Remodelling an antibody Fv against Cas2

The binder covered a largely helical surface, rich in lysine and arginine, on the CRISPR-associated endoribonuclease Cas2 from Termititenax. All structures and outcomes described here were computed, and none came from an experiment.

Target sequence: MGWFLVCFDLPTNNKKERRNAYRFRRHLLKQGYSMVQQSIYSRSYYNAERAEQFIKDIKVSAPTDGNIQMLTLTEQQWQQIVHIGNSGYQNSKYKQEPAQPTTKQIAFW

Starting Fv: VH: EVQLVESGGGLVQPGGSLRLSCEASEITLSNYYINWVRQAPGKGLEWVSIITNGGTIYYADSVKGRFTISRDNSKNTMYLQMNSLRAEDTAVYYCARAVVYSEIDFWGQGTLVTVSS VL: QSVLTQPPSVSAAPGQKVTISCSGSSSNIEEGFVSWYQQLPGTAPKLLIYDDSDRPSGIPDRFSGSKSGTSATLGITGLQTGDEADYYCGTAGDDGISDVFGGGTKLTVL

Structure prediction before any mutation:
Amino acid sequence: MGWFLVCFDLPTNNKKERRNAYRFRRHLLKQGYSMVQQSIYSRSYYNAERAEQFIKDIKVSAPTDGNIQMLTLTEQQWQQIVHIGNSGYQNSKYKQEPAQPTTKQIAFW
Amino acid sequence: EVQLVESGGGLVQPGGSLRLSCEASEITLSNYYINWVRQAPGKGLEWVSIITNGGTIYYADSVKGRFTISRDNSKNTMYLQMNSLRAEDTAVYYCARAVVYSEIDFWGQGTLVTVSS
Amino acid sequence: QSVLTQPPSVSAAPGQKVTISCSGSSSNIEEGFVSWYQQLPGTAPKLLIYDDSDRPSGIPDRFSGSKSGTSATLGITGLQTGDEADYYCGTAGDDGISDVFGGGTKLTVL
Repeated sequence: MGWFLVCFDLPTNNKKERRNAYRFRRHLLKQGYSMVQQSIYSRSYYNAERAEQFIKDIKVSAPTDGNIQMLTLTEQQWQQIVHIGNSGYQNSKYKQEPAQPTTKQIAFW
Repeated sequence: EVQLVESGGGLVQPGGSLRLSCEASEITLSNYYINWVRQAPGKGLEWVSIITNGGTIYYADSVKGRFTISRDNSKNTMYLQMNSLRAEDTAVYYCARAVVYSEIDFWGQGTLVTVSS
Repeated sequence: QSVLTQPPSVSAAPGQKVTISCSGSSSNIEEGFVSWYQQLPGTAPKLLIYDDSDRPSGIPDRFSGSKSGTSATLGITGLQTGDEADYYCGTAGDDGISDVFGGGTKLTVL
């Protein structure tokens, strides 16, 4: 099991750019990512085959303008993340449970 | 022409079960986000569930634990298994396509589910 | 109730103009993107406007959308009796995953 961080800096100076950034963030949420902080999203993956599929999805879905980076973390590295600052994000957006292999619904994570 | 055809609606008693189907033609369902949206008689639209092109599934809180969405790509068909049905589940159920990254852009004709005690 | 607020009904004569409002919040209407759906009597909804103001192919330009602050507006000019329908606004829910809809506006063409 492992984790992705998707970090991005997308332009939002006009309607087209705002739309593209908005649709990309919404796409990440629908693909099972959660916001860690502004412009940083995370998702667990079960195995290397699933990880390759998620990387391909980001490559296809990314807007052409701006910068996007994906970082892979082991479960240990994820558990060792140090949280500094206000608790407002820690209870709703920073903390995610890892995807668990159970029935059909979780298997798609 | 693109078509989404819902079926499986009908009359059921509270606590009963139904399975709805949405069969697509002229498109491959697994290339799109596919939603279920319902409309109670004389009421507005209510989002129910989604399956993404990658197979990730979400439900509205009102149906979570009772409804299960699934997809059979070999039949180009999406299903909604509805268990423990309640009177408030009475509605026309629409299968609705969204292009990846976009809003719902196509709706099927709907199938009526009536839950009557 | 509906996260997005629409008037329950509007009416105007054939050939006139009507506007339908959709009120929401900073997190949905202002910062997101609004769609409009037309539901003719006895039929499924049909996408009328997306991305606040864009028309899909086949939607005539007498249908227009706009947005200011936390409010979106559907404009219909040159009203026809065939425009008599329910109109819904829609946008993303606060979770970014669900869709939320207004309560609907019944347009009567007198």

Numbering runs sequentially along each chain. Binder residues are marked VH or VL, and unmarked residues belong to the target. At the start, VL D54, VL D51, VH E103 and VL D99 formed salt bridges along a basic stretch comprising K15, R19, R23 and R26, while several side chains gathered around K30. Each trial was built on and compared with the template, the best design up to that point.

Trial 1. VL D54Y + VL D99E was predicted to diminish binding greatly. VL D54 had paired with K15, and VL D99 with R26. Tyrosine removed one charge and glutamate lengthened the reach of the other, so either pairing may have suffered. The variant had no reliable pose in which to check this.

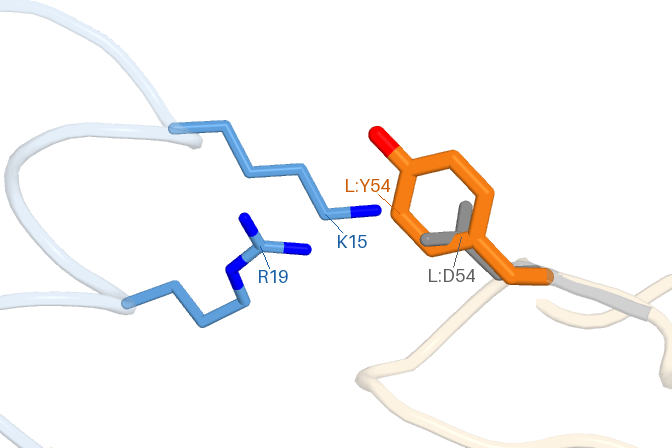
VL D54Y near K15 and R19, overlaid on the template's pose, with the old side chain gray, the new one orange and target residues blue, as in all close-ups. Throughout, dashed lines are the polar contacts of just the one model drawn; the description keeps to bonds found in a majority of the models.

Trial 2. With VH Y33M + VL I97Y, predicted binding was sharply reduced. VH Y33 had hydrogen-bonded to H27 and Q31 and rested against K30, while VL I97 had touched L29 and K30. Methionine lacks the hydroxyl for those bonds, and tyrosine is bulkier than isoleucine. Both mutations plausibly disturbed the fit around K30, although the model could not place the variant with confidence.

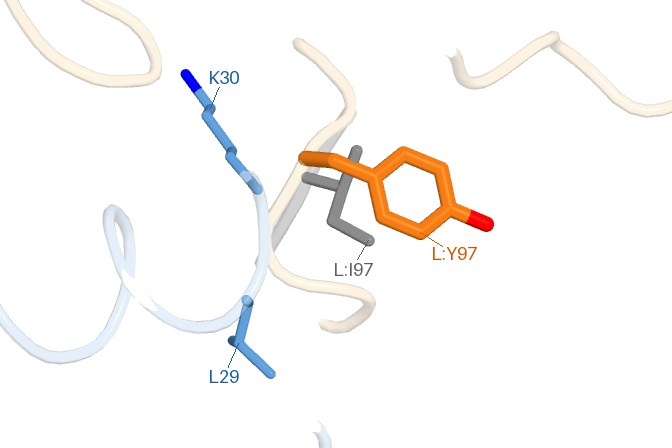
VL I97Y beside L29 and K30, overlaid on the template's pose.

Trial 3. VH I50T + VH Y58I made the Fv far less likely to bind, by the model. Both original residues had lain against K30, and VH Y58 had also hydrogen-bonded to the backbone of L29 and G32. The long hydrocarbon stem of a lysine offers a nonpolar surface, which the smaller replacements may have covered poorly. No dependable pose emerged, and the two effects could not be separated.

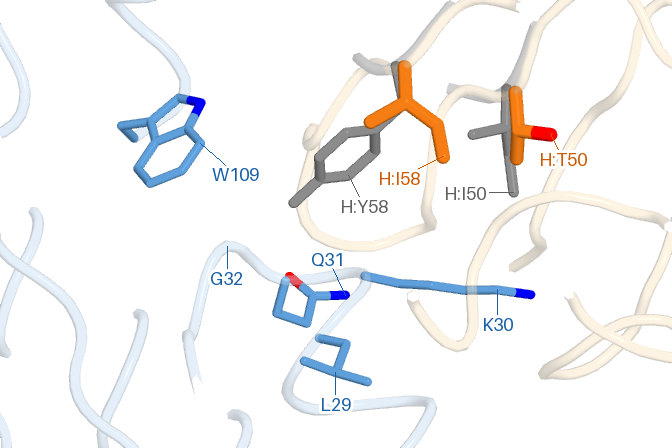
VH Y58I and VH I50T near L29, K30, Q31 and G32, overlaid on the template's pose.

Trial 4. Predicted binding fell steeply with VH Y101P + VH S102I. VH Y101 had contacted R23, H27 and S61, and both its backbone and VH S102 had hydrogen-bonded to R23. Proline restricts the backbone and isoleucine has no hydroxyl, so CDR-H3 may have lost its fit to the arginine. The variant's placement remained uncertain.

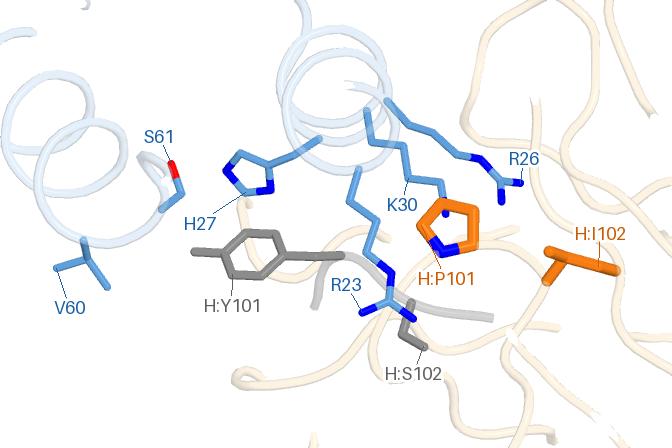
VH Y101P and VH S102I near R23, H27 and S61, overlaid on the template's pose.

Trial 5. VH V100L + VL S53D was predicted to boost binding. The hydrogen bond from VL S53 to K15 became a salt bridge, whereas VH L100 made no lasting contact where valine had only grazed H27. The pose shifted, and VH S102 settled against R23. Added negative charge beside a lysine was the likelier explanation, though it was not tested alone. Both mutations entered the template.

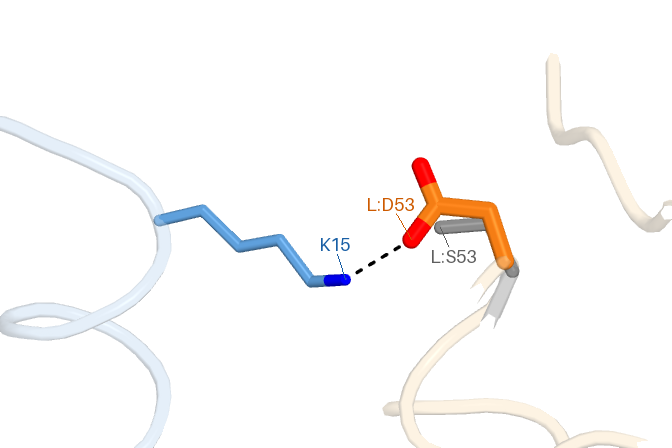
VL S53D beside K15.

Trial 6. VL E31D + VL A92P left predicted binding much reduced. VL E31 had only brushed Y22, and VL A92 had lain against R26. The variant yielded no trustworthy pose, and these modest earlier contacts did not explain so large a loss.

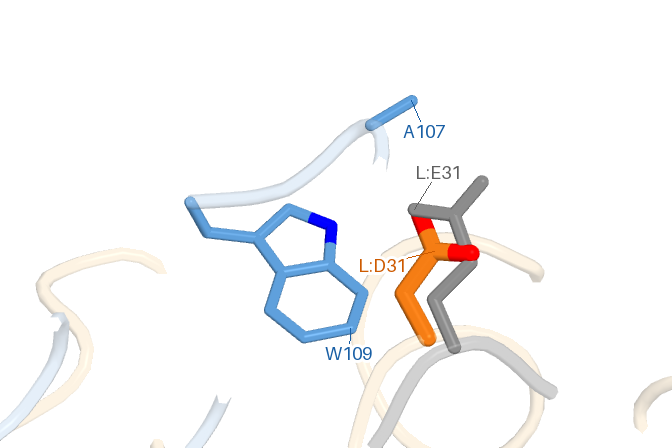
VL E31D with A107 and W109, overlaid on the template's pose.

Trial 7. VH G54L + VL A92P made the design more likely to bind, by the model. Glycine had scarcely reached Q31 and R50, but VH L54 nestled against Q31, Q53, F54 and D57, and its backbone hydrogen-bonded to R50. VL P92 added Y22 to its contact with R26. As the pose shifted, VH T52 and VH T56 also engaged Q31. A side chain at VH 54 apparently filled unused space, and the proline shared with trial 6 was evidently tolerable in this pairing. Both mutations were kept.

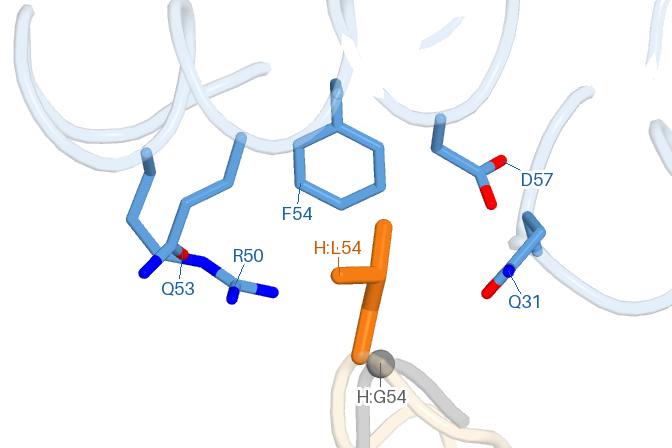
VH G54L among Q31, R50, Q53, F54 and D57.

Trial 8. A large drop in predicted binding followed VH Y101P + VL D53V. Valine could not preserve the salt bridge from VL D53 to K15, and proline again replaced the ring lying against R23, H27 and S61. As in trial 4, no convincing pose was found. Lost charge, a constrained CDR-H3 or both could have been responsible.

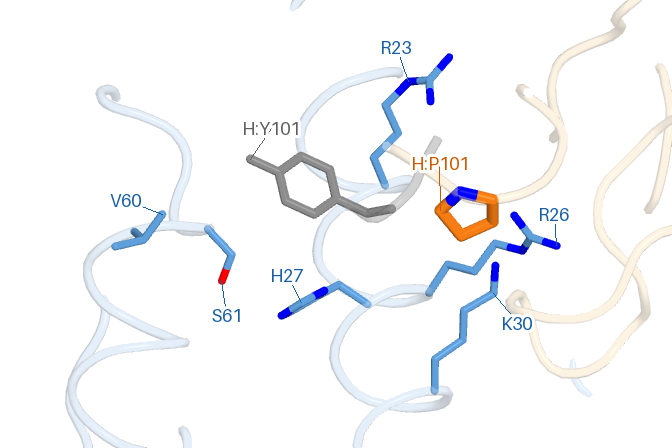
VH Y101P near R23, H27 and S61, overlaid on the template's pose.

Trial 9. VH L54E + VL G96E was predicted to diminish binding severely, despite new salt bridges from VH E54 to R50 and from VL E96 to R25. VH E54 lost leucine's contact with Q53 and brought its negative charge close to D57, while VH T52 ceased to lie against Q31. Repulsion and the cost of stripping water from charged groups may have outweighed the new pairings, as might the loss of a flexible glycine. The template was unchanged.

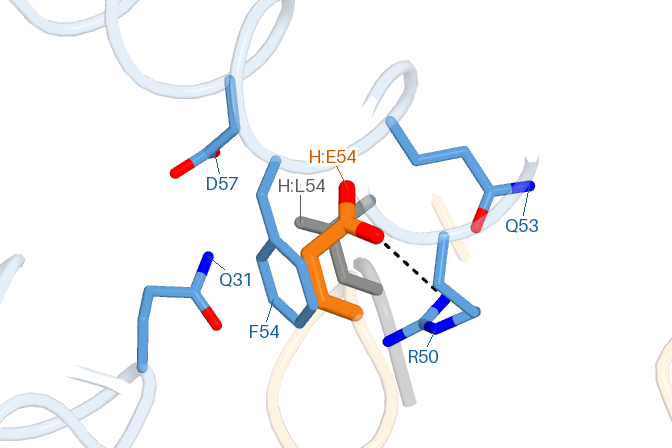
VH L54E among Q31, R50, Q53, F54 and D57.

Trial 10. Predicted binding was improved by VH Y58S + VH L100P. Serine gave up the tyrosine's contacts with L29, K30 and G32, and neither new residue touched the target consistently. Instead, VH T56 gained hydrogen bonds to R43 and the backbone of Q31. The benefit therefore seemed indirect: a smaller residue may have let CDR-H2 settle, or proline may have steadied CDR-H3. Both mutations were carried forward.

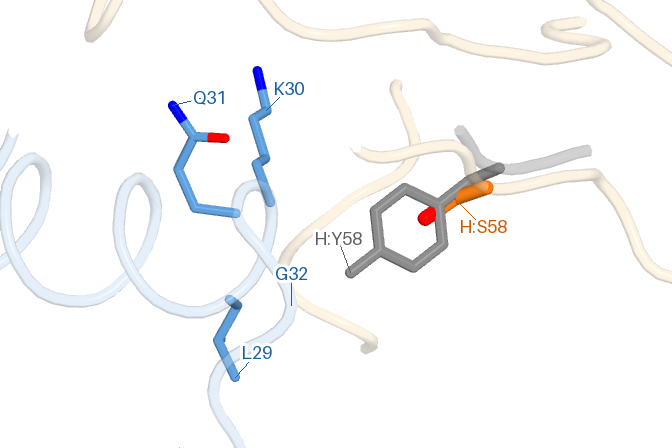
VH Y58S near L29, K30, Q31 and G32.

Trial 11. By the model, VL F33W + VL D53Y was much less likely to bind. Tryptophan lay against R19 and Y22 as phenylalanine had, but VL Y53 lost the salt bridge to K15 and found no stable substitute. The pose moved, VH E103 switched from R23 to R26, and VH Y101 lost its backbone bond to R23. The missing charge or the larger ring may have unsettled the alignment along the basic helix.

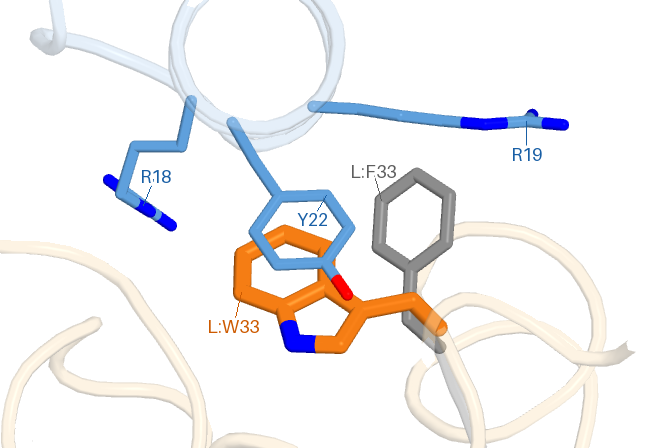
VL F33W near R18, R19 and Y22, with the template laid onto the new pose.

Trial 12. VH T56P + VL I97Y reduced predicted binding. Proline still touched Q31 but lost threonine's hydrogen bonds to R43 and the Q31 backbone. In a shifted pose, VL Y97 kept K30 and exchanged L29 for Q105. The result suggested that simple contact could not replace the bonds of VH T56, although the tyrosine, also present in trial 2, may have contributed. Neither mutation was kept.

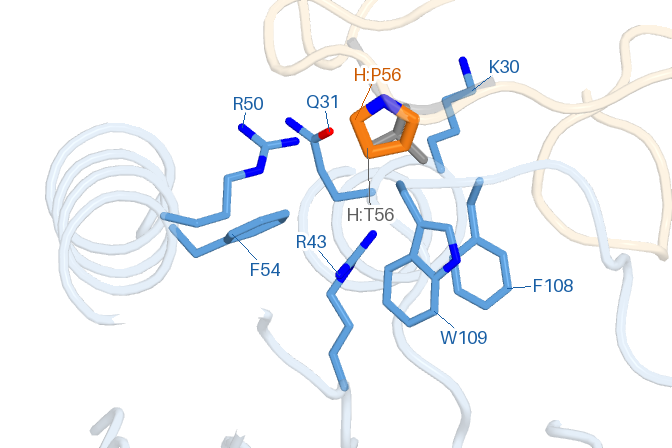
VH T56P near K30, Q31 and R43, with the template laid onto the new pose.

Trial 13. VH P100V + VL D53S, which restored two starting residues, was predicted to diminish binding greatly. The pose changed and VH V100 reached Y22 and R25, but VL S53 no longer held K15, and VH T56 lost its bond to R43. Together with trials 5, 8 and 11, this pointed to the value of an acid at VL 53, though a second mutation accompanied it each time.

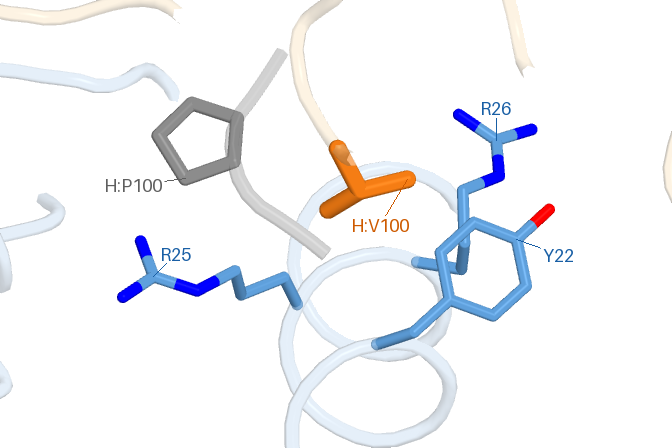
VH P100V near Y22, R25 and R26, with the template laid onto the new pose.

Trial 14. With VH S102A + VL D51E, the Fv became less likely to bind, by the model. VH S102 had been only a marginal contact, as was the alanine. VL E51 preserved the salt bridges to R19 and R23 and added packing against R23. The contacts did not account for the decline, and the template stood.

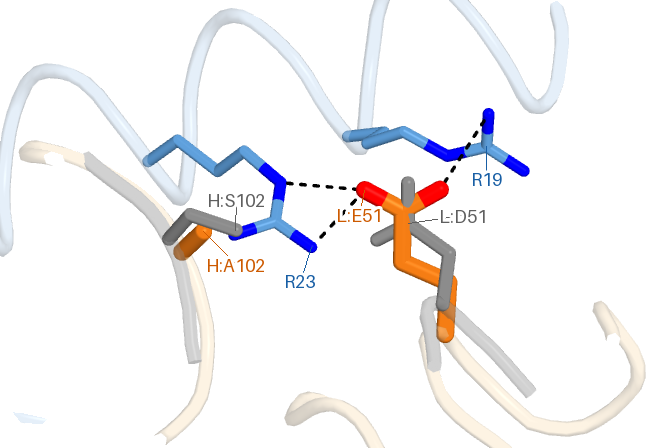
VL D51E and VH S102A beside R19 and R23.

Trial 15. Predicted binding was strongly reduced by VL E31D + VL D95F. VL D31 still only skimmed Y22, and VL F95 barely reached L29, P98 and A99. The pose shifted, giving VH S102 a hydrogen bond to R23 but taking VL I97 off K30. An acid had been traded for a ring with little to rest on, which may have been costly. VL E31D, shared with trial 6, was also a possible cause.

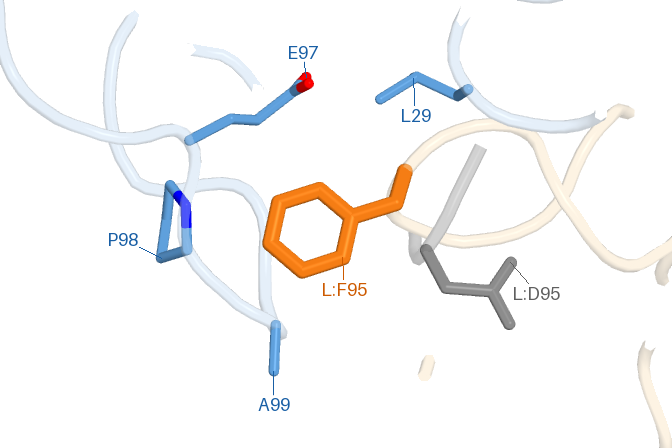
VL D95F near L29, P98 and A99, with the template laid onto the new pose.

Trial 16. VH L54T + VH Y101S was predicted to boost binding. Threonine lost Q53 but retained the contacts with Q31, F54 and D57 and the backbone bond to R50, and it added a hydrogen bond to Q31. VH S101 gave up H27 and S61 yet kept its backbone bond to R23. Elsewhere, VH N53 bonded to D57 and VH S58 to Q105. A small, neutral, polar residue apparently suited VH 54. The ring at VH 101 was dispensable here, suggesting that any harm from proline had come from backbone constraint. Both mutations were retained.

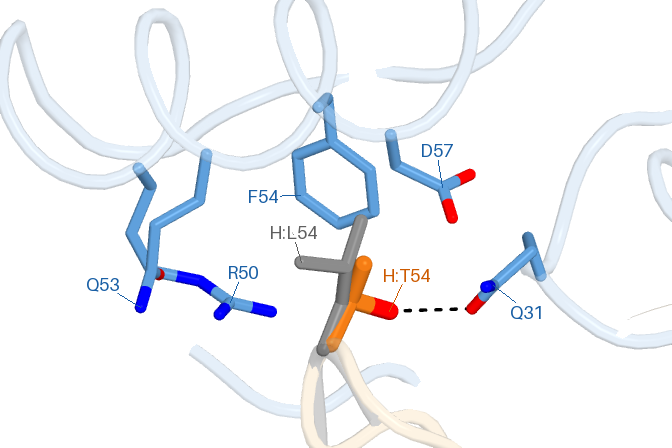
VH L54T among Q31, R50, Q53, F54 and D57, with the template laid onto the new pose.

The design from trial 16 was the best overall, with a confidently modelled interface and far better predicted binding than the start. It carried VH G54T + VH Y58S + VH V100P + VH Y101S + VL S53D + VL A92P.

Final Fv: VH: EVQLVESGGGLVQPGGSLRLSCEASEITLSNYYINWVRQAPGKGLEWVSIITNTGTISYADSVKGRFTISRDNSKNTMYLQMNSLRAEDTAVYYCARAVPSSEIDFWGQGTLVTVSS VL: QSVLTQPPSVSAAPGQKVTISCSGSSSNIEEGFVSWYQQLPGTAPKLLIYDDDDRPSGIPDRFSGSKSGTSATLGITGLQTGDEADYYCGTPGDDGISDVFGGGTKLTVL

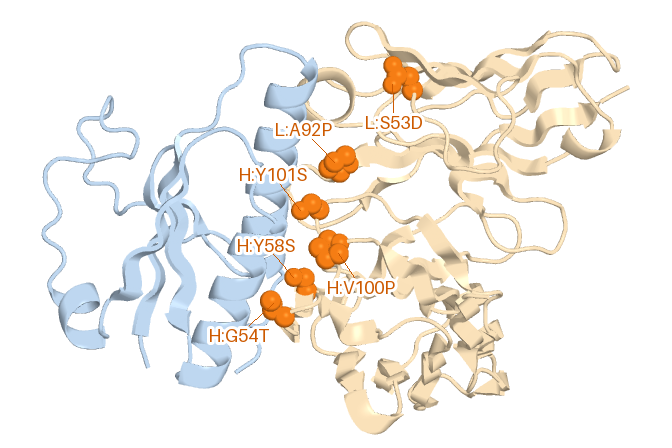
The final complex, with the target pale blue, the binder pale orange and side chains that differ from the start shown as orange spheres.

The predictions favored acids facing the target's basic helix: VL D52 and VL D53 at K15, VL D51 at R19 and R23, VH E103 at R23, and VL D99 at R26. They favored nonpolar packing beside these charges, with VL F33 and VL P92 against Y22 and R26, and VH Y33, VH I50 and VL I97 around K30. Near Q31, the preferred side chains were small, neutral hydrogen-bonding ones, namely VH T52, VH N53, VH T54 and VH T56. The final model also engaged the target's C-terminal loop, through backbone bonds from VH I57 to I106 and VH Y59 to K104, and a salt bridge from VL D95 to K104.

Because mutations always came in pairs, the warnings remain inferences. The predictions argued against removing the acid at VL 53, placing an acid at VH 54 next to D57, putting proline at VH 56 or VH 101, enlarging VL I97 to tyrosine, and shortening VL E31. On this surface, an added salt bridge appeared worthwhile only when the surrounding residues suited its charge and shape.